The starting design is a nanobody that sits against an archaeal Nmd3 N-terminal domain-containing protein, using its CDRs and part of its framework. Both the structures and the affinity verdicts here come from prediction, with nothing measured. Residues are numbered sequentially along each chain, not by an antibody scheme.

Target: MIYTNSRSYEGILQIRPNNQEVLDYVKREIEKAGHVFITREIIKKFGIDLYLTNKYFLVQLGRRLKQRFPGTTTQSRTLYKTSRLTSRQVYRTTICFRLKENFE

Starting design: QVKLQESGGGLVQPGESLTLSCAVSVRDFSAASLGWYRQAPGKQREMVASILSSGITFYLDSVKGRFTVSRDNTKNTVKLQMNSLKPEDTAIYYCNALARDSGRWGTYWGQGTQVTVSS

Predicted structure:
């Protein structure tokens, strides 16, 4: 995937904290689904942000994460634009998955 | 039930063109993301082209400029126009969809159609 189109994303998956096992699972699920692309990936010490081209699959992926790993999700939406042709509001969705820390 | 059926494969010479077509039976075709994968003998299956519900397209680098994916939401079809075919394009080509069925998003595959480009 040599070229990315950052304007084509529909949502962001945030993984907190930075965790390779969660990231690997997410990438496998995206690959299995097909037709979902990561247009931007931001990796920082505190977490990972993945920009995805399908917001509805992003919501389903959030549910899969809660089923696979101990943690919580939060969902938010940001108004991106209003279509001049249909007067419909277009939103970008963010799902933040917070992996539950173990005491031991 | 989601069904995908490919057609249009065949044997061609290098430099020639083929058009693959896929009929997609799904309740909400306009919401689906669709495209084409291929698998050559001894290789892993790879995505060739994708067209999202928005109409935005993505292509494998080695086919850019030669292949064009398109969709017809009134006929529930997705097509792959393959121009300037090369022997390395020889593979089984699969139609594939990410579609909503019974409230859940799932991935659905056709049975495949053979494309052979002989030198």
């Amino acid at each position: 995937m040599i070229y990315t189109n950052s304007r084509s994303y529909e949502g962001i998956l945030q993984i907190r904290p930075n965790n390779q096992e969660v990231l690997d699972y997410v990438k496998r699920e995206i690959e299995k689904a097909g037709h979902v692309f990561i247009t931007r990936e931001i990796i920082k010490k505190f977490g990972i942000d993945l920009y995805l081209t399908n917001k509805y699959f992003l919501v389903q992926l959030g549910r899969r994460l809660k089923q696979r790993f101990p943690g919580t999700t939060t969902q938010s939406r940001t108004l991106y634009k209003t279509s001049r042709l249909t007067s419909r509001q277009v939103y970008r969705t963010t799902i933040c998955f917070r992996l539950k820390e173990n005491f031991e | 039930q989601v069904k995908l059926q490919e057609s249009g494969g065949g044997l061609v010479q290098p430099g020639e063109s083929l058009t693959l077509s896929c009929a997609v039976s799904v309740r909400d075709f306009s919401a689906a993301s669709l495209g084409w994968y291929r698998q050559a003998p001894g290789k892993q299956r790879e995505m060739v082209a994708s067209i999202l519900s928005s109409g935005i397209t993505f292509y494998l680098d080695s086919v850019k400029g030669r292949f064009t994916v398109s969709r017809d939401n009134t006929k529930n079809t997705v097509k792959l126009q393959m121009n300037s075919l090369k022997p390395e394009d020889t593979a089984i080509y699969y139609c594939n969809a990410l579609a909503r069925d019974s409230g859940r998003w799932g991935t659905y595959w056709g049975q495949g159609t053979q494309v052979t480009v002989s030198s």

The nanobody gathers around the target's His35, in a loop. Ser50 of CDR2 and Asn96 of CDR3 hydrogen-bond to this histidine, while Ser33, Met47, Leu52 and Leu98 lie against it. The target's Phe37 meets Met47, Ser50 and Phe58. Toward the edges, the binder's Ile56 rests on target Ser8 and Asp61 on target Ile2, and CDR3 reaches helical residues through Trp105 and Thr107.

Each step applies a set of edits to the template, the best design so far, and is judged against it.

Step 1 combines I56G, W105Y and T107S, and predicted affinity is far lower. In the template, Trp105 leans on the target's Tyr56, Ile56 covers Ser8, and Thr107 hydrogen-bonds to the backbone of Lys32 and Ala33. Every replacement is smaller, so lost contact surface is a plausible cause. The variant cannot be placed with confidence, which leaves its new contacts unknown.

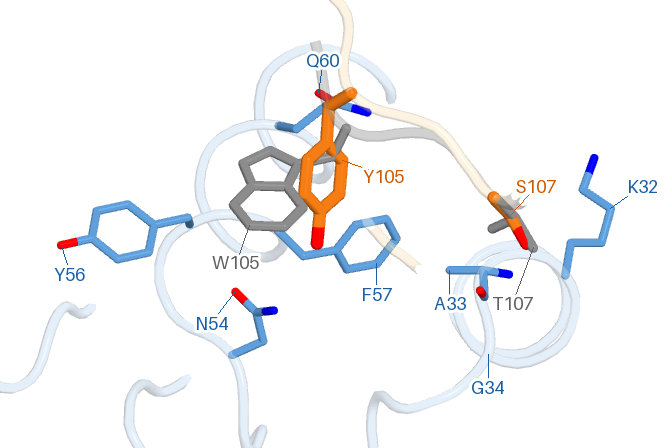
W105Y and T107S on the template's pose near target Ala33, Tyr56 and Gln60, with old side chains gray, new ones orange and target residues blue. Dashes in these pictures mark polar contacts in a single prediction; some don't hold up in repeat predictions, and the text doesn't count them.

Step 2 makes S33T, L34Q and T107L, a set computed to be strongly unfavorable. Leucine lacks the hydroxyl that suits Thr107 to the target backbone near Ala33. The binder's Leu34 only grazes target His35 and probably faces the nanobody's core, where polar glutamine would fit poorly. No reliable pose emerges to separate these possibilities.

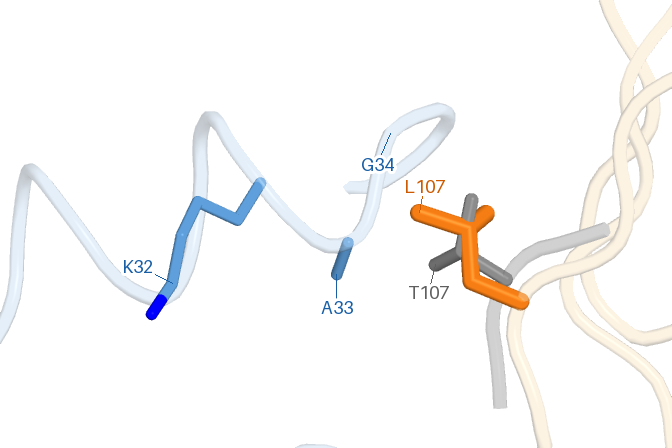
T107L on the template's pose, beside target Lys32, Ala33 and Gly34.

With S33L, G35S and N96L in step 3, predicted affinity is much lower. All these positions border the target's His35. Leucine cannot reproduce the side-chain hydrogen bond of Asn96, and the other edits add bulk nearby. The placement becomes uncertain, perhaps because the histidine loses both room and a polar partner.

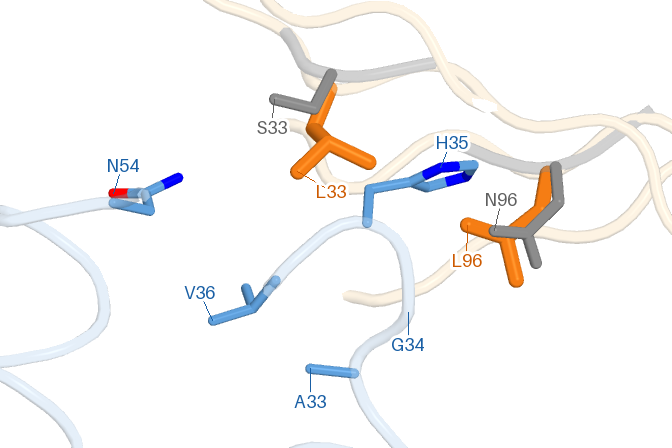
S33L and N96L on the template's pose, around target Gly34, His35 and Val36.

Step 4 brings S33Q, G35I and F58Y, and is computed to be very unfavorable, with no dependable pose. Tyrosine keeps the ring that Phe58 lays against the target's Phe37. The more drastic changes are in CDR1, where a longer glutamine and a branched isoleucine may crowd target His35.

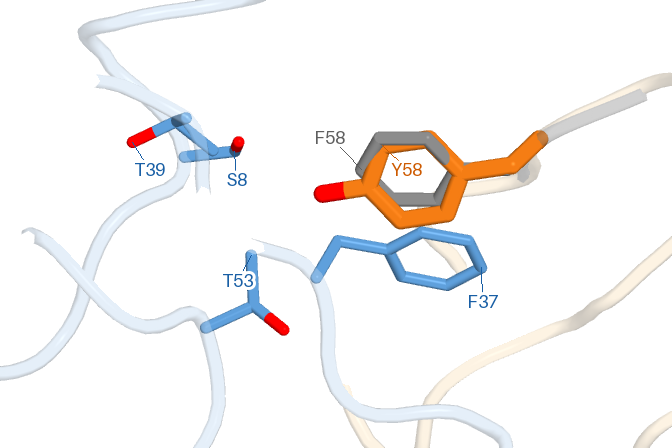
F58Y on the template's pose, near target Ser8, Phe37 and Thr53.

Step 5 pairs S33T with I56L, and predicted affinity is far lower. Threonine adds just a methyl beside the target's His35, and leucine rearranges the carbons that meet target Ser8. The old contacts do not explain why such mild edits leave the binding mode unresolved.

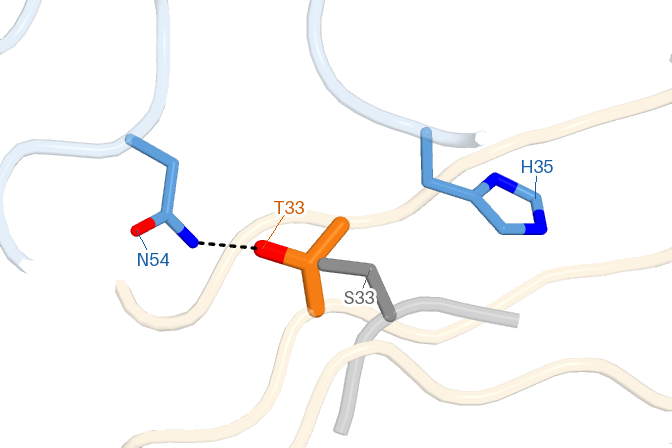
S33T beside target His35 and Asn54.

In step 6, G103D, R104Y and W105Y rework CDR3, and predicted affinity is higher. Trp105 touched the target's Tyr56 and made a backbone hydrogen bond to Gln60. Tyr105 keeps both, adds contact with Phe57 and Asn54, and hydrogen-bonds to Asn54, a good use of a ring with a polar tip. Arg104 only brushed Gln60, whereas Tyr104 lies against it and hydrogen-bonds to Arg64. Asp103 comes lightly up to Gln60 and Arg63, where Gly103 had no lasting contact.

Trading a positive charge for a negative one near the target's arginines plausibly helps, though no edit can be credited alone. Elsewhere, the binder's Leu98 shifts from His35 to Phe57, Phe58 gains Thr4, and Ile56 loosens from Ser8. All three edits enter the template, including W105Y, which had different company in step 1.

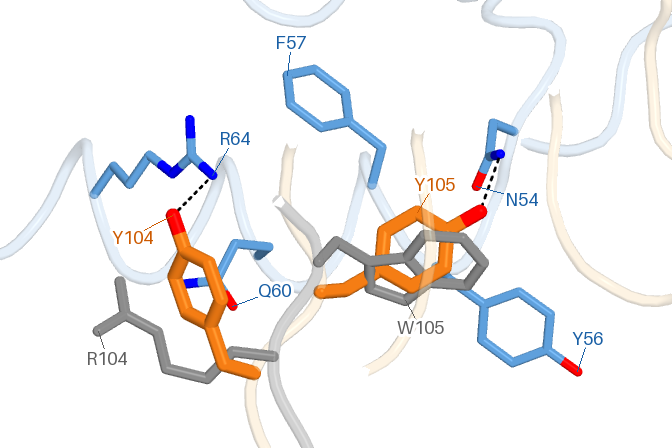
W105Y and R104Y with target Asn54, Tyr56, Phe57, Gln60 and Arg64.

Step 7 tries I56W and Y104H, which are computed to be strongly unfavorable. Histidine is shorter than Tyr104 and may not reach the target's Arg64, while tryptophan puts a large ring where Ile56 hardly meets Ser8. Either could be why the complex no longer takes a clear shape.

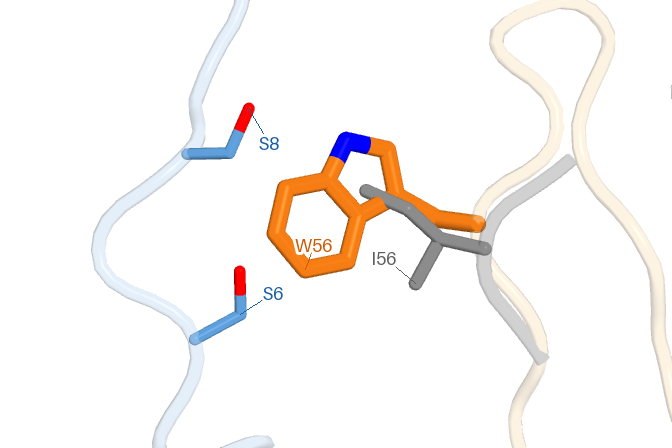
I56W near target Ser6 and Ser8.

Predicted affinity after S50D, L98F and D103Y, in step 8, is far lower, and the pose is unreliable. Aspartate would bury a charge where Ser50 fits against the target's His35 and Phe37. Phenylalanine needs more space than Leu98 beside Phe57, and tyrosine removes the negative charge near Arg63.

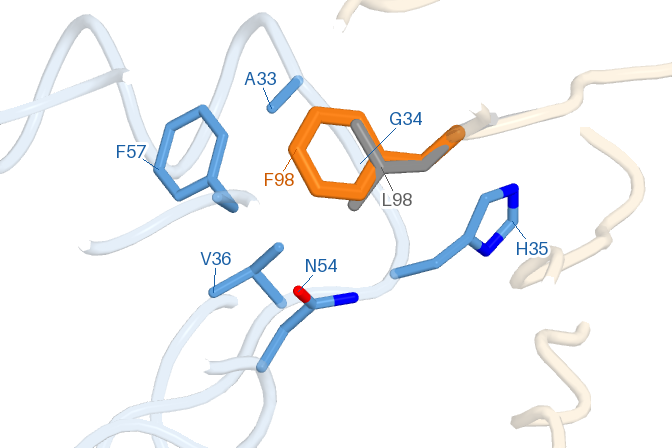
L98F on the template's pose, near target Ala33, His35 and Phe57.

Step 9 introduces F58I and Y104L, and predicted affinity is much lower. Both exchange a ring for an aliphatic side chain. Isoleucine probably covers the target's Thr4 and Phe37 less well than Phe58, and leucine cannot make the Tyr104 hydrogen bond to Arg64. No trustworthy pose is available to check either idea.

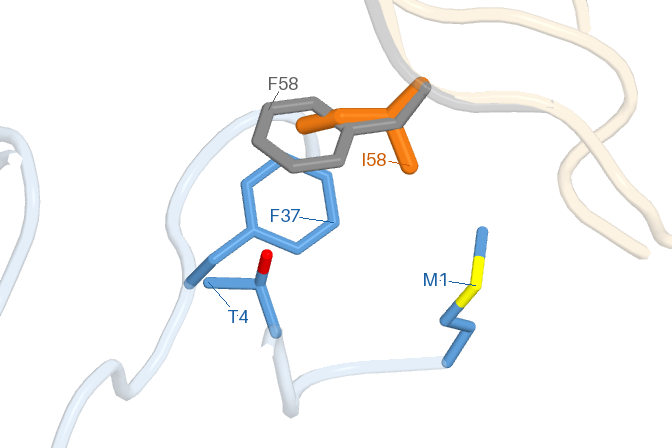
F58I on the template's pose, with target Met1, Thr4 and Phe37.

Y59W, N96Y and T107D make up step 10, which is computed to be highly unfavorable and leaves the placement in doubt. Tyrosine is likely too large to bond to target His35 as Asn96 does. Aspartate, unlike Thr107, cannot donate a hydrogen bond to the backbone carbonyl of Ala33. Tyr59 only skims the target's Met1, so its role is unclear.

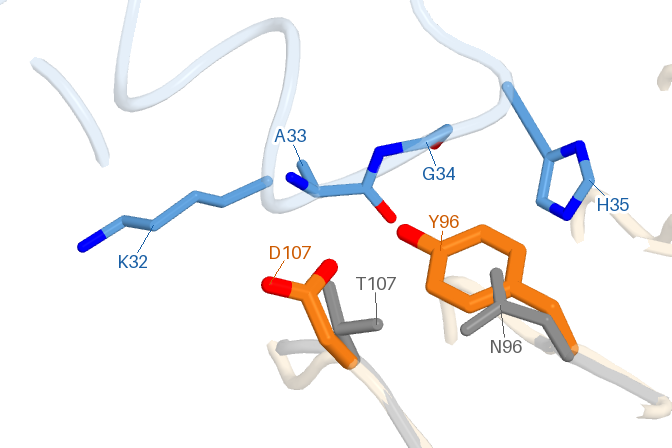
T107D and N96Y on the template's pose, beside target Lys32, Ala33 and His35.

For S50L, L98H and T107M in step 11, predicted affinity is far lower. The edits remove the hydroxyls that suit Ser50 to target His35 and Thr107 to the Ala33 backbone, and put a polar ring in place of the leucine against Phe57. This mismatch of polar and nonpolar groups may be why no clear binding mode is found.

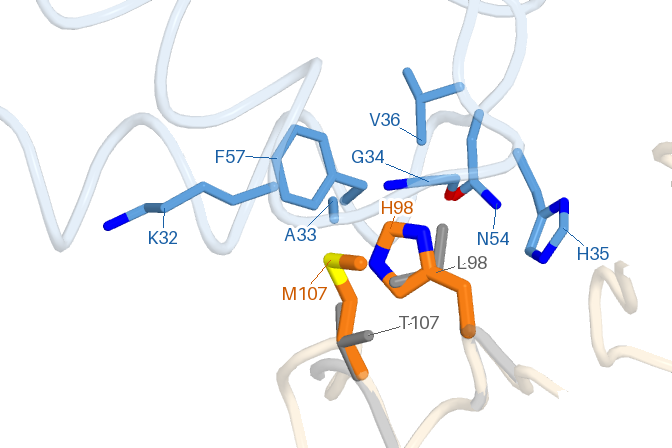
L98H and T107M on the template's pose, near target Ala33, His35 and Phe57.

Step 12 applies F58L, N96R and A97D, and the result is computed to be very unfavorable, without a credible pose. A long arginine replaces the compact amide bonded to target His35, and aspartate adds another charge next door. Leucine also gives up the ring facing Thr4 and Phe37.

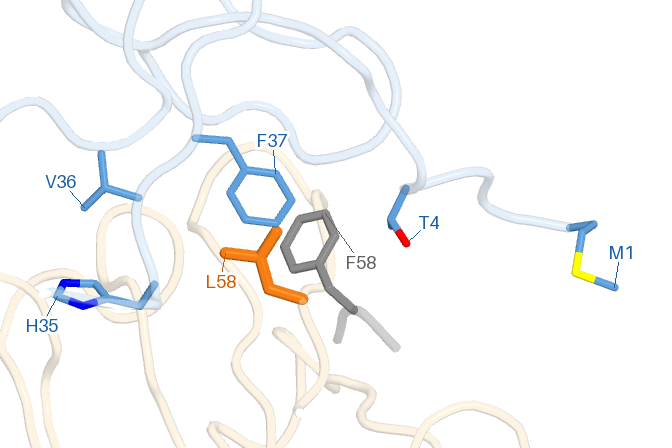
F58L with target Thr4, His35 and Phe37.

Step 13 joins A31E with F58Y, and predicted affinity is far higher. Ala31 had no consistent partner, but the longer Glu31 reaches the target's Tyr56, extending the interface while its charge can probably stay near water. Tyr58 keeps the Thr4 and Phe37 contacts of Phe58. The binder's Leu98 also gains Ala33, the Asp103 backbone hydrogen-bonds to Arg63, and Ser33 lets go of His35.

Both edits join the template, though their shares of the gain are unknown. Since F58Y is tolerated here, its companions in step 4, or the older CDR3, probably account for that loss.

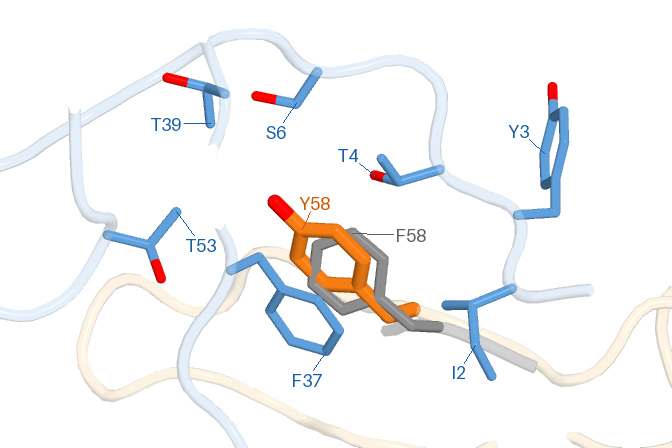
F58Y with target Thr4, Phe37 and Thr53.

With G35W, Y58W and L98N, step 14 gives much lower predicted affinity and an uncertain pose. The backbone of the binder's Gly35 now hydrogen-bonds to the target's His35, an approach that tryptophan would probably block. Trp58 needs more room at Thr4 and Phe37, and asparagine is a poor match for the nonpolar Ala33 and Phe57.

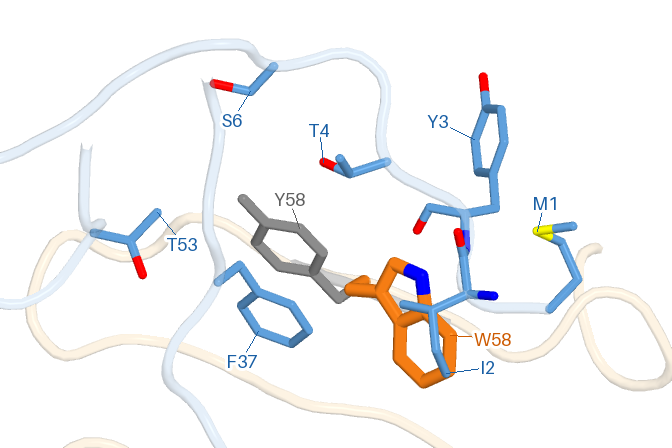
Y58W on the template's pose, near target Ile2, Thr4 and Phe37.

Step 15 makes S50Y, Y58H and A97Y, computed to be strongly unfavorable. Large rings replace the small Ser50 and Ala97 around target His35, while histidine offers Phe37 a smaller, more polar surface than Tyr58. Crowding is a reasonable guess, as the variant cannot be reliably positioned.

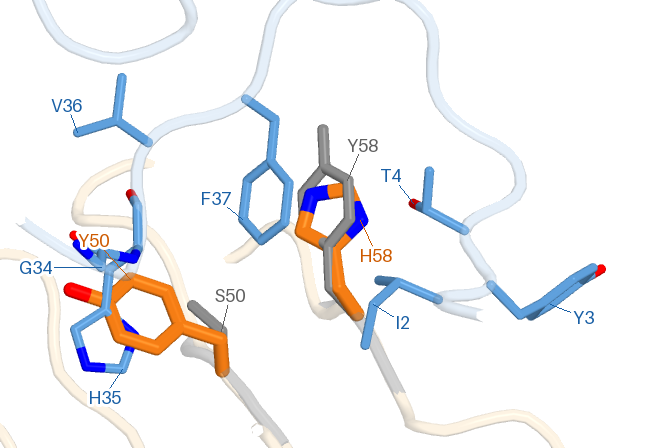
Y58H and S50Y on the template's pose, with target Thr4, His35 and Phe37.

E31L, L98P and D103S follow in step 16, and predicted affinity is far lower. Proline shortens the side chain that spans the target's Ala33 and Phe57 and may distort CDR3. The other edits remove acidic groups near Tyr56 and Arg63, although serine could in principle keep the Asp103 backbone bond. No convincing pose shows which matters most.

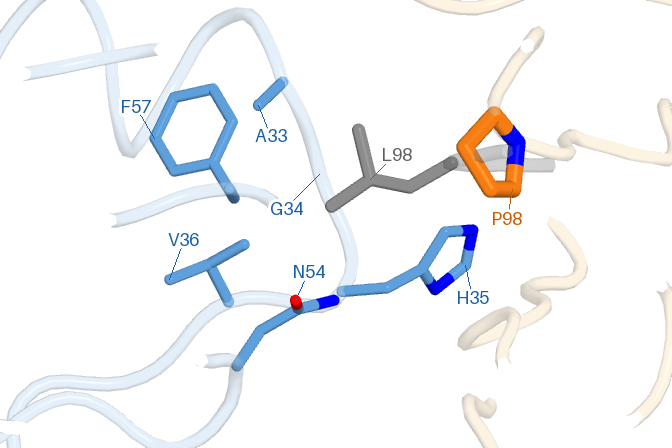
L98P on the template's pose, near target Ala33, His35 and Phe57.

Step 17 pairs G35R with Y59F and is computed to be very unfavorable, with the binding mode undetermined. Phenylalanine merely removes a hydroxyl at a slight contact with target Met1. Arginine is the likelier culprit, since every side chain tried in place of Gly35, next to the target's His35, has accompanied a large loss.

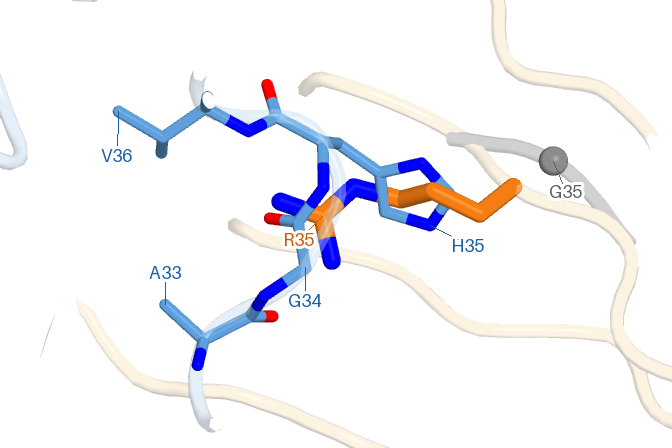
G35R on the template's pose, beside target Gly34, His35 and Val36.

In step 18, L34Q, L52N and Y105F leave predicted affinity much lower and the pose doubtful. Phenylalanine lacks the hydroxyl that suits Tyr105 to the target's Asn54. Asparagine is smaller and more polar than Leu52, which lies across His35, Phe37 and Thr53, and Gln34 may again disturb the nanobody's core.

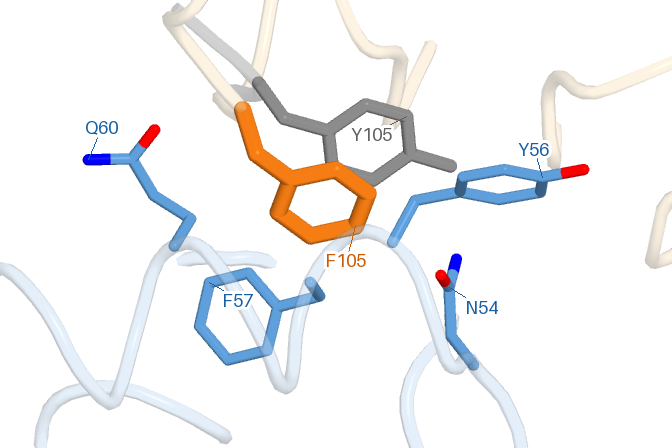
Y105F on the template's pose, with target Asn54, Tyr56, Phe57 and Gln60.

The best design overall is the template from step 13, carrying A31E, F58Y, G103D, R104Y and W105Y. Its interface is confidently modelled, and its predicted affinity is far higher than that of the start.

Final design: QVKLQESGGGLVQPGESLTLSCAVSVRDFSEASLGWYRQAPGKQREMVASILSSGITYYLDSVKGRFTVSRDNTKNTVKLQMNSLKPEDTAIYYCNALARDSDYYGTYWGQGTQVTVSS

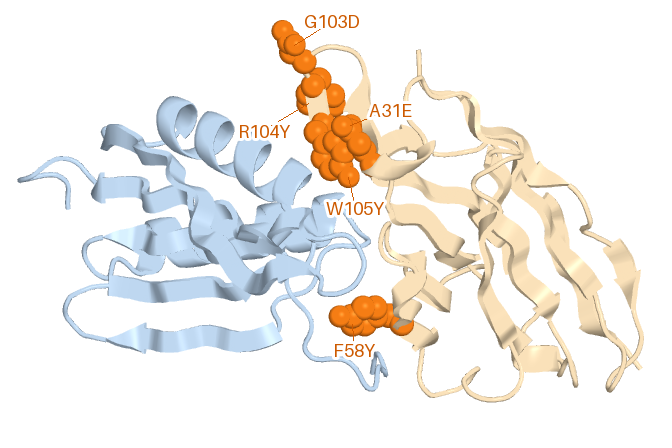
The whole final complex, with the target pale blue, the binder pale orange and side chains that differ from the start as orange spheres.

Because edits always came in groups, the preferences at single positions are inferences. Around the target's His35, the predictions favor a close, partly polar fit: Gly35 with no side chain, and compact hydrogen-bonding residues at Ser50 and Asn96. They favor nonpolar cover for target Phe37 from Met47, Leu52 and a phenylalanine or tyrosine ring at binder position 58. Leu98 suits the surface between target Ala33 and Phe57, and Thr107 supplies a hydroxyl to the Ala33 backbone.

The predicted gains come around this center. Tyr105 provides both a ring and a hydroxyl for target Asn54, Tyr56 and Phe57, with acidic Glu31 against Tyr56 and Asp103 near Arg63. Tyr104 belongs to the favored set too, though its contacts are not among the firm ones in the final model. The predictions argue against adding bulk or charge around target His35, removing hydrogen-bonding groups from binder positions 50, 96, 105 and 107, and making Leu52 or Leu98 polar.